Researcher: The target is a DUF6894 family protein from Methylorubrum populi: MPRYFFDIHDGISVLDNHGRYLKDICEAKSDAMRIASIYATKPEMIGLSGGAIVINIRSADGSEVATVRLIFTIDDNPLQILP

The starting antibody Fv, numbered sequentially along each chain, is: VH: QVQLQQSDAELVKPGASVKISCKASGYNFTNHLMHWVKQKPEQGLEWIGYINPAIGNAKYNEKFKGKATLTADKSSSTAYMQLNSLTSEDSAVYFCKMSSGAYWGQGTTLTVSS VL: DIVMTQSQKFMSTSLGNRVSVTCKASQNLYFFLAWFQQKPGQSPKTLIYSASRRFSGVPDRFTGSGSGTDFTLTINNVQSEDLAEYFCQQYETKPLTFGGGTKLEIK

Co-folded model of the target and the binder:
Amino acid sequence: MPRYFFDIHDGISVLDNHGRYLKDICEAKSDAMRIASIYATKPEMIGLSGGAIVINIRSADGSEVATVRLIFTIDDNPLQILP
Amino acid sequence: QVQLQQSDAELVKPGASVKISCKASGYNFTNHLMHWVKQKPEQGLEWIGYINPAIGNAKYNEKFKGKATLTADKSSSTAYMQLNSLTSEDSAVYFCKMSSGAYWGQGTTLTVSS
Amino acid sequence: DIVMTQSQKFMSTSLGNRVSVTCKASQNLYFFLAWFQQKPGQSPKTLIYSASRRFSGVPDRFTGSGSGTDFTLTINNVQSEDLAEYFCQQYETKPLTFGGGTKLEIK
């Protein structure tokens, strides 16, 4: 099974030196989306108006094979008196 | 405490090459990209590129391809930038920095003078 | 390349005031923007990343706001040590690009 590495970029890069053995690039993209969503739910993201998290997927030879971007907004809605 | 210690200022002649070092301490060197930035007085800041110190792959601003070569030595936690075929336009202060928005080195002044 | 514009090259203020430094991008950055402070004779220091997140050790009187193409660094209760040049930088796409800078003077 190919090995893929998932580098996280949210302004402070965290490089993956361990990797995961996955069936193909489609599974790697799915895993990258899951990693990004976990980062978006971290407590320090609460209270921000939004953010962006980037996962660069590298193959074993070091080449960048895909980039997954999770971009989100958080909008406060005012209290409504009448519907 | 994170520290990026750069090599001393350089005075060199046109046509020469120089290799600027950036020694990292206070964090795991292979866990973060190392960027390089050029600053000329009154001309602002330019991004040169970055290196992934774990695998040695580099990405360059097209403007600096052929001018700059980025390398890293994991065993010494040191990143290097080599600048080739120097001209007076290369006279500047050069910074290493960890990641896109983290720590900066103290800078290395390069003077190219005939 | 994404052009980063800081329309005010110079700003002057007094201790305790509130100032805002603006930065405009030629393309949508989403939140991929950082702010740096450079004091005379020193290397830059990171203040803000991801448009609004303060870097470690940065006083809370520095706040970042905005998204997309319009971004603001706000300095509340300006202190004498805030005498510096302030740069924005985008990291949405390569090549990474910087604004031209805004020099803050304190009377």

Modeller: All structures and outcomes here are computed predictions, not measurements.

Researcher: With H: and L: marking the binder's heavy and light chains, what does L:Y49S do? That framework tyrosine rests against target G11 and I12.

Modeller: The design ranks far lower than the start, and no reliable bound arrangement emerges. Serine is probably too small to cover this target loop as the ring does.

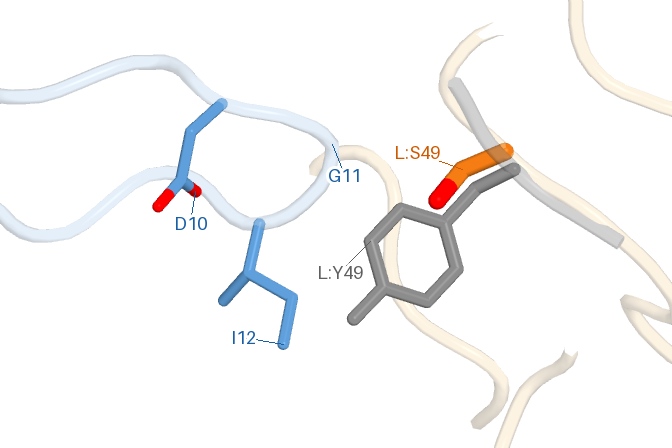
L:Y49S is shown beside target D10, G11 and I12, with the old side chain gray, the new one orange and target residues blue. Dashes in these pictures mark polar contacts in a single prediction; the text counts only contacts that most of the models share.

Researcher: What about H:A102G? This CDR-H3 alanine makes no consistent contact with the target.

Modeller: It is predicted to improve binding and becomes the running best. Glycine only grazes target I12, so losing the methyl may help by giving the loop room to settle.

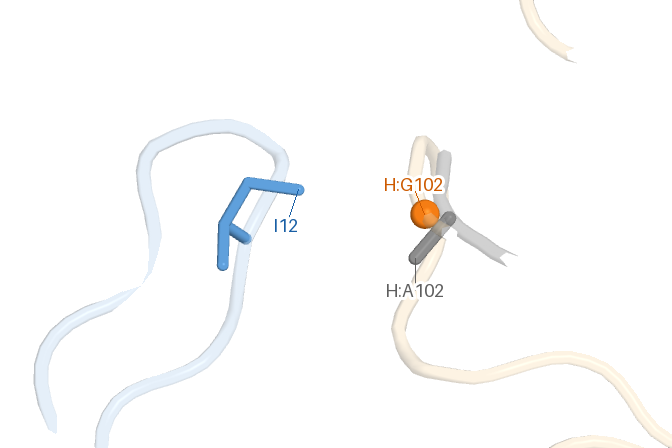
H:A102G is shown with target I12.

Researcher: In CDR-H1, H:L33 lies against target H9, S13 and L15, and its backbone hydrogen-bonds to S13. How does H:L33F fare?

Modeller: It ranks lower than the running best. Phenylalanine keeps the hydrogen bond and touches H9 and L15, but no longer nestles against S13. The flat ring may fit less well than leucine.

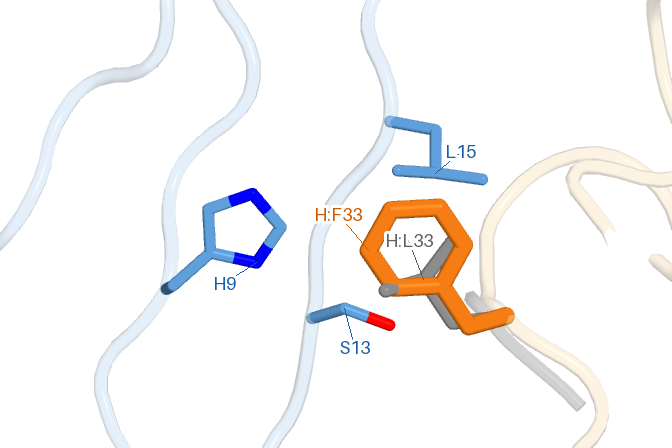
H:L33F is shown with target H9, S13 and L15.

Researcher: And H:S99G+L:S52G? H:S99 touches target I12 and hydrogen-bonds to the backbone and side chain of S13. L:S52 brushes target L48 and S49.

Modeller: The pair is expected to reduce affinity greatly. H:G99 only skims G11 and I12, L:G52 has no lasting contact, and H:L33 loses H9 and S13. Despite small gains elsewhere, the missing bonds from H:99 to S13 are a plausible cause, though neither edit is isolated.

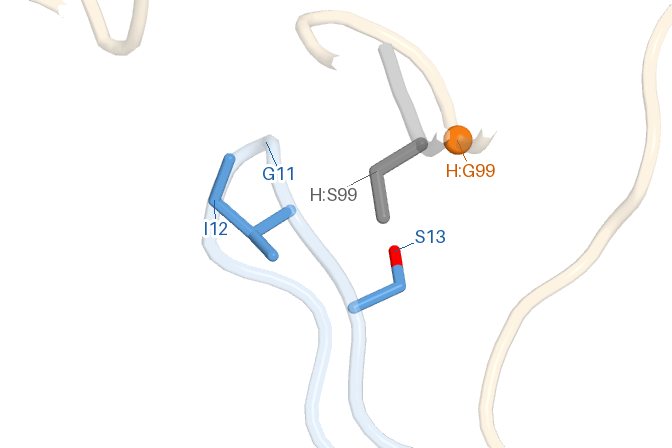
H:S99G is shown with target G11, I12 and S13.

Researcher: What happens with H:N52R+H:S100V? H:N52 in CDR-H2 touches target L15, and H:S100 makes a backbone hydrogen bond with target G11.

Modeller: The ranking is about level, so neither is kept. Valine preserves the backbone bond. Arginine still touches L15 and forms a salt bridge with target D7, but sits near the positive target R58. That repulsion, with lost bonds from H:N31 to target N17 and H:N57 to target G62, may cancel the gain.

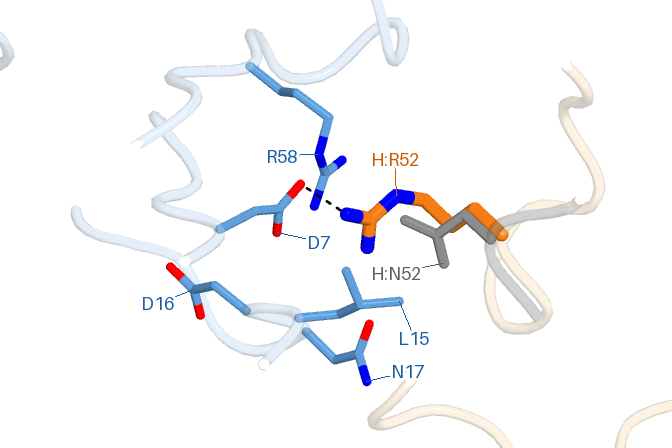
H:N52R is shown with target D7, L15, N17 and R58.

Researcher: L:F31 in CDR-L1 covers target G50, G51 and I71. What does L:F31D do?

Modeller: It is predicted to impair binding severely, and the complex can no longer be placed with confidence. Glycines leave a flat surface that suits a ring, whereas aspartate would probably bury a charge with no partner.

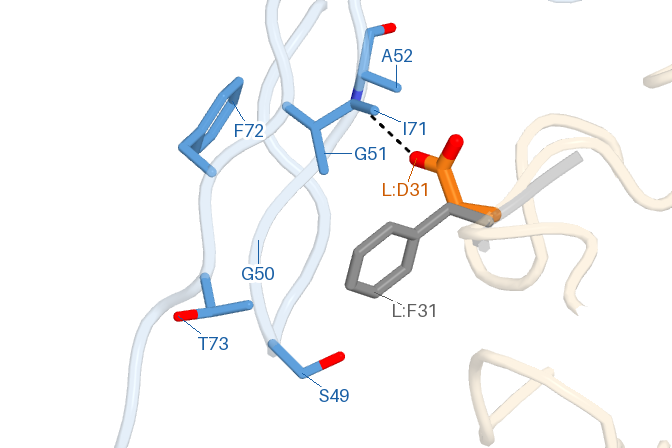
L:F31D is shown with target G50, G51 and I71.

Researcher: How about H:G102F, where the glycine just reaches target I12?

Modeller: That design ranks far lower, with no dependable binding geometry. Since glycine also outranks alanine here, there seems to be little room for a side chain.

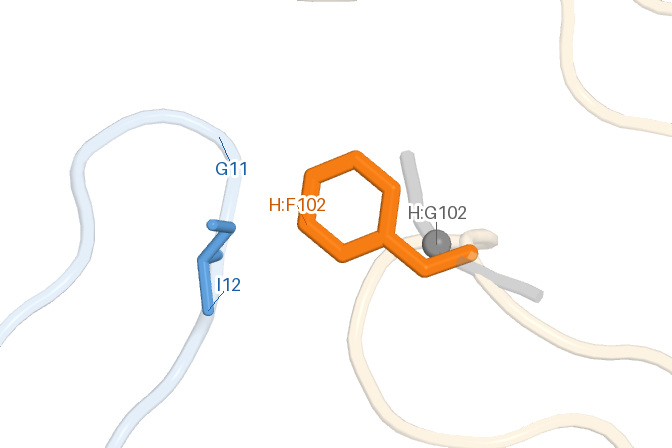
H:G102F is shown with target G11 and I12.

Researcher: What comes of L:Y49F+L:Y91R? L:Y49 lies along target D10, G11 and I12, and L:Y91 in CDR-L3 sits against G11.

Modeller: A large reduction in affinity is expected. Phenylalanine retains G11 and I12 but not D10, while arginine hardly meets G11. The heavy chain gains bonds to target E64 and S13, but H:L33 loses S13 and H:N52 loses L15. Replacing a ring with a flexible charge may be the larger cost, but the edits cannot be separated.

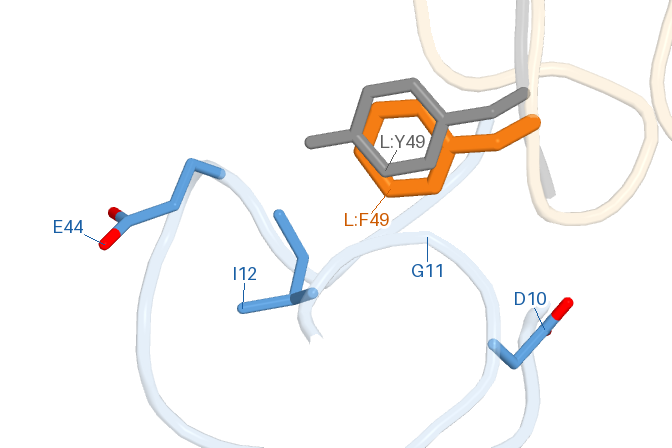
L:Y49F is shown with target D10, G11 and I12.

Researcher: H:H32 in CDR-H1 hydrogen-bonds to the backbone of target S13. What about H:H32G?

Modeller: The ranking falls steeply, and the way the partners meet becomes uncertain. Glycine has no side chain to make that bond and may also loosen CDR-H1.

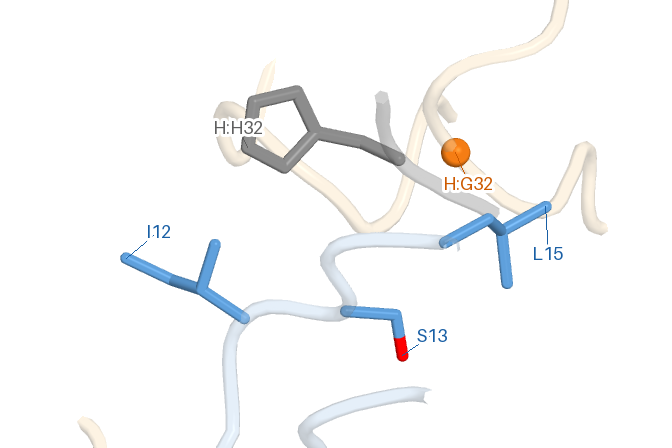
H:H32G is shown with target I12, S13 and L15.

Researcher: And H:A54G+H:G101A? H:A54 lightly touches target N17, and H:G101 shares a backbone hydrogen bond with target G11.

Modeller: Together they are expected to enhance affinity, and both join the running best. H:G54 still brushes N17, while H:A101 keeps its bond and now presses against G11. H:N52 loses L15 and L:Y49 loses G11. The added methyl may fill a small gap, though either edit could be responsible.

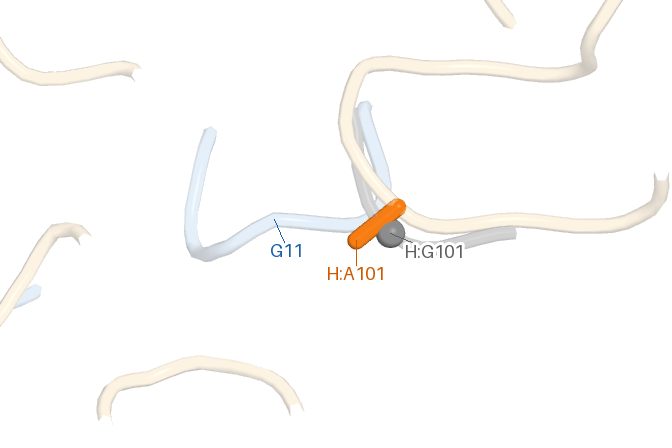
H:G101A is shown with target G11.

Researcher: In CDR-H2, H:I55 leans on target R58. How does H:I55T compare?

Modeller: Predicted binding is essentially unchanged, and isoleucine stays. Threonine makes only faint contact with R58, suggesting that this packing contributes little.

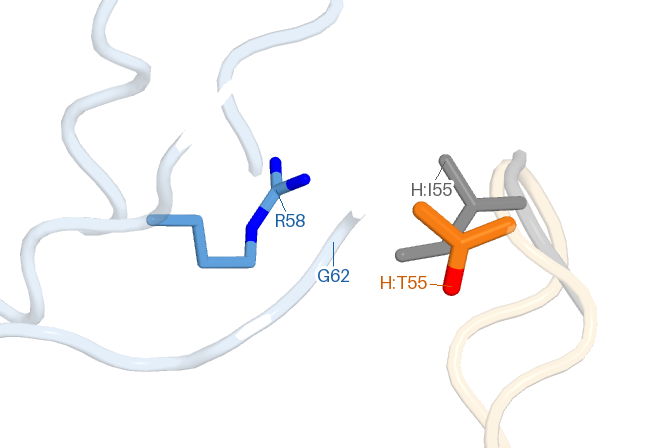
H:I55T is shown with target R58 and G62.

Researcher: What does L:Y30F do? This CDR-L1 tyrosine rests on target I71.

Modeller: It ranks about the same and is not carried forward. Phenylalanine meets I71 too, so the hydroxyl appears dispensable.

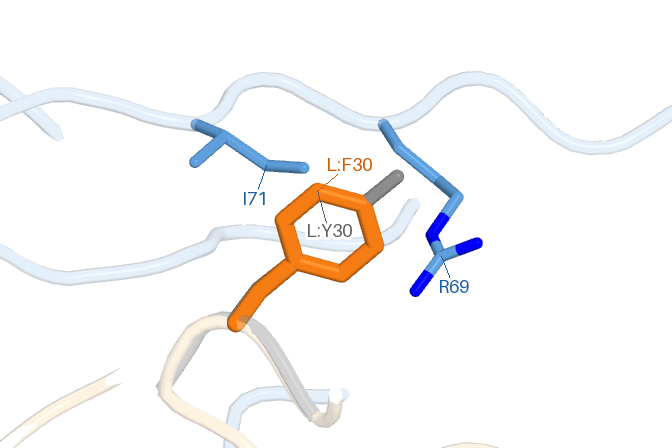
L:Y30F is shown with target R69 and I71.

Researcher: H:N31 bonds backbone to backbone with target L15 and also hydrogen-bonds to target N17. What about H:N31S?

Modeller: Little change in affinity is expected, so asparagine remains. Serine keeps the L15 bond and drops the one to N17, which therefore seems to matter little.

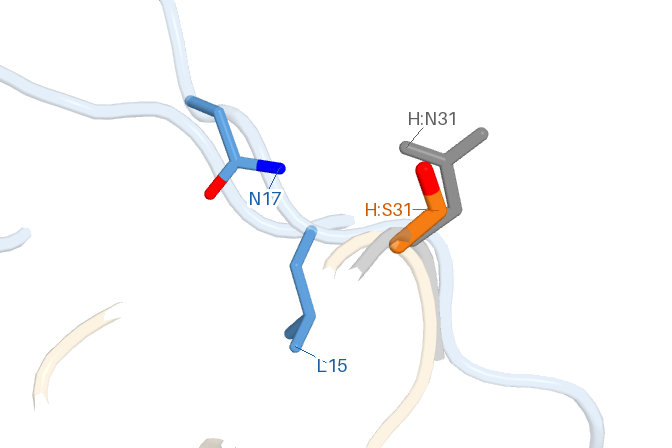
H:N31S is shown with target L15 and N17.

Researcher: Returning to L:Y30 and its contact with target I71, how does L:Y30I fare?

Modeller: It is predicted to impair binding. Isoleucine still touches I71, and L:S50 and L:Y91 gain bonds to target D10. However, L:F31 loses target T73, and L:E92 loses its salt bridge with target R69. A ring, whether tyrosine or phenylalanine, may position these neighbours better.

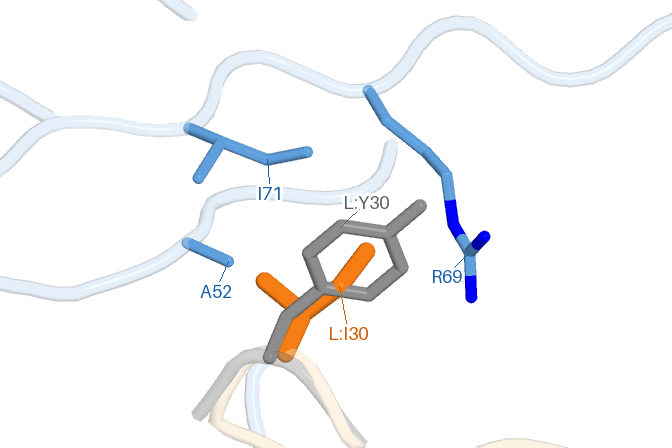
L:Y30I is shown with target A52, R69 and I71.

Researcher: And H:L33P? The leucine still touches target H9, S13 and L15, with its backbone bond to S13.

Modeller: This design ranks lower. Proline touches S13 and L15 but loses H9 and the bond, as it has no backbone NH to donate. H:N52 regains L15, but H:S99 loses part of its hold on S13 and H:S100 its packing against G11, so the rigid ring may disturb CDR-H3.

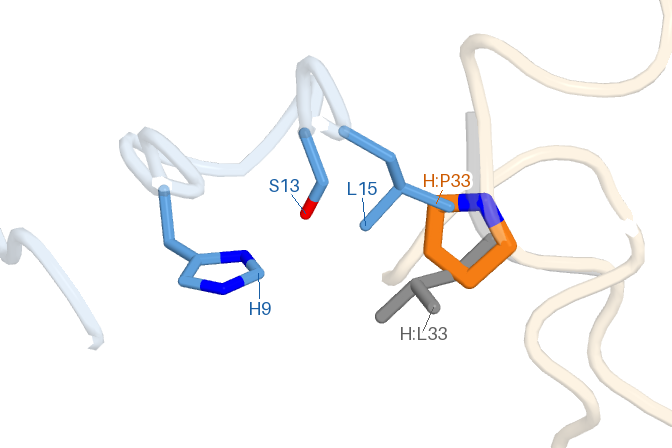
H:L33P is shown with target H9, S13 and L15.

Researcher: H:S99 sits against target I12 and S13, hydrogen-bonding to the latter's backbone and side chain. What does H:S99V do?

Modeller: It is expected to reduce affinity sharply. Valine keeps only I12, and H:L33 loses H9 and S13. The likely problem is a nonpolar side chain where S13 needs a hydrogen-bond partner.

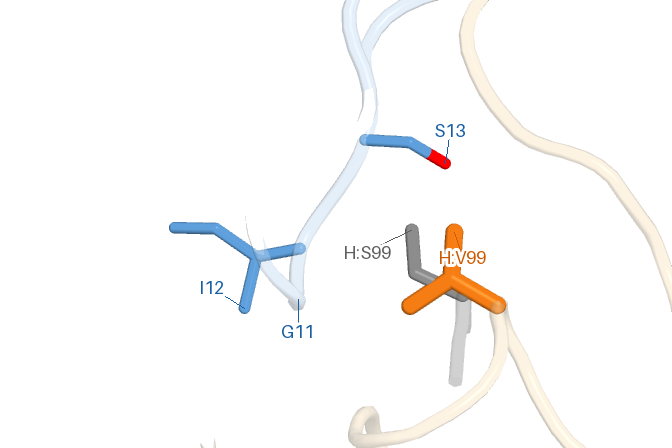
H:S99V is shown with target G11, I12 and S13.

Researcher: What about H:S99D, replacing that same serine against target I12 and S13?

Modeller: It ranks higher and becomes the running best. Aspartate preserves the serine's contacts, and L:Y91 gains packing and a hydrogen bond with target D10. The carboxylate may accept hydrogen bonds from S13 more strongly. H:L33 loses H9 and S13 here too, so that loss alone is unlikely to explain the glycine and valine results.

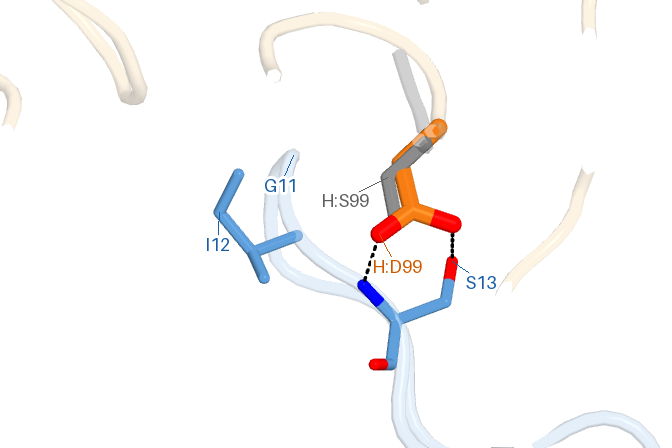
H:S99D is shown with target G11, I12 and S13.

Researcher: Which design is best overall?

Modeller: The one carrying H:A54G+H:S99D+H:G101A+H:A102G. It ranks far higher than the start and has a confidently predicted interface. Its sequence is: VH: QVQLQQSDAELVKPGASVKISCKASGYNFTNHLMHWVKQKPEQGLEWIGYINPGIGNAKYNEKFKGKATLTADKSSSTAYMQLNSLTSEDSAVYFCKMDSAGYWGQGTTLTVSS VL: DIVMTQSQKFMSTSLGNRVSVTCKASQNLYFFLAWFQQKPGQSPKTLIYSASRRFSGVPDRFTGSGSGTDFTLTINNVQSEDLAEYFCQQYETKPLTFGGGTKLEIK

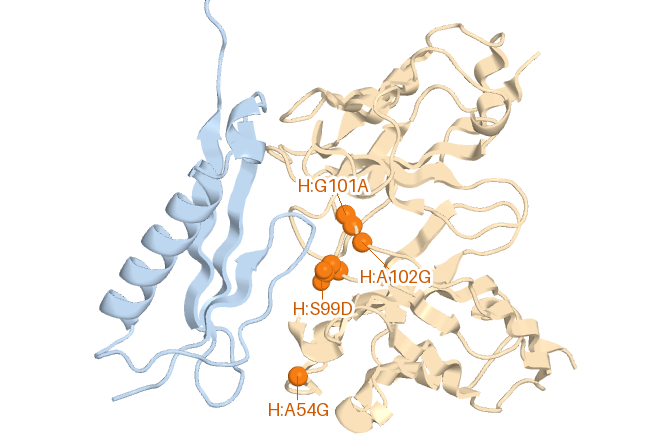
The whole final complex is shown with the target pale blue, the binder pale orange and the side chains that differ from the start as orange spheres.

Researcher: What does this target want from a binder?

Modeller: The predictions favor a close polar fit to the target loop from D10 to L15. That means histidine at H:32 and a hydrogen-bonding side chain at H:99, preferably aspartate, both engaging S13. They also favor leucine at H:33 against L15, a small residue at H:101 against G11, and glycine at H:102.

On the light chain, they favor aromatic rings: L:Y49 over the same loop, L:F31 over target G50 and G51, and tyrosine or phenylalanine at L:30 against I71. L:Y91 is probably worth keeping too. Salt bridges from L:R53 to target D10 and L:E92 to target R69 accompany this fit, though neither is tested directly. H:31 and H:55 look more tolerant.

The predictions argue against bulk at H:102, valine at H:99, glycine at H:32, proline or phenylalanine at H:33, and trading the rings at L:31 and L:49 for small polar or charged side chains.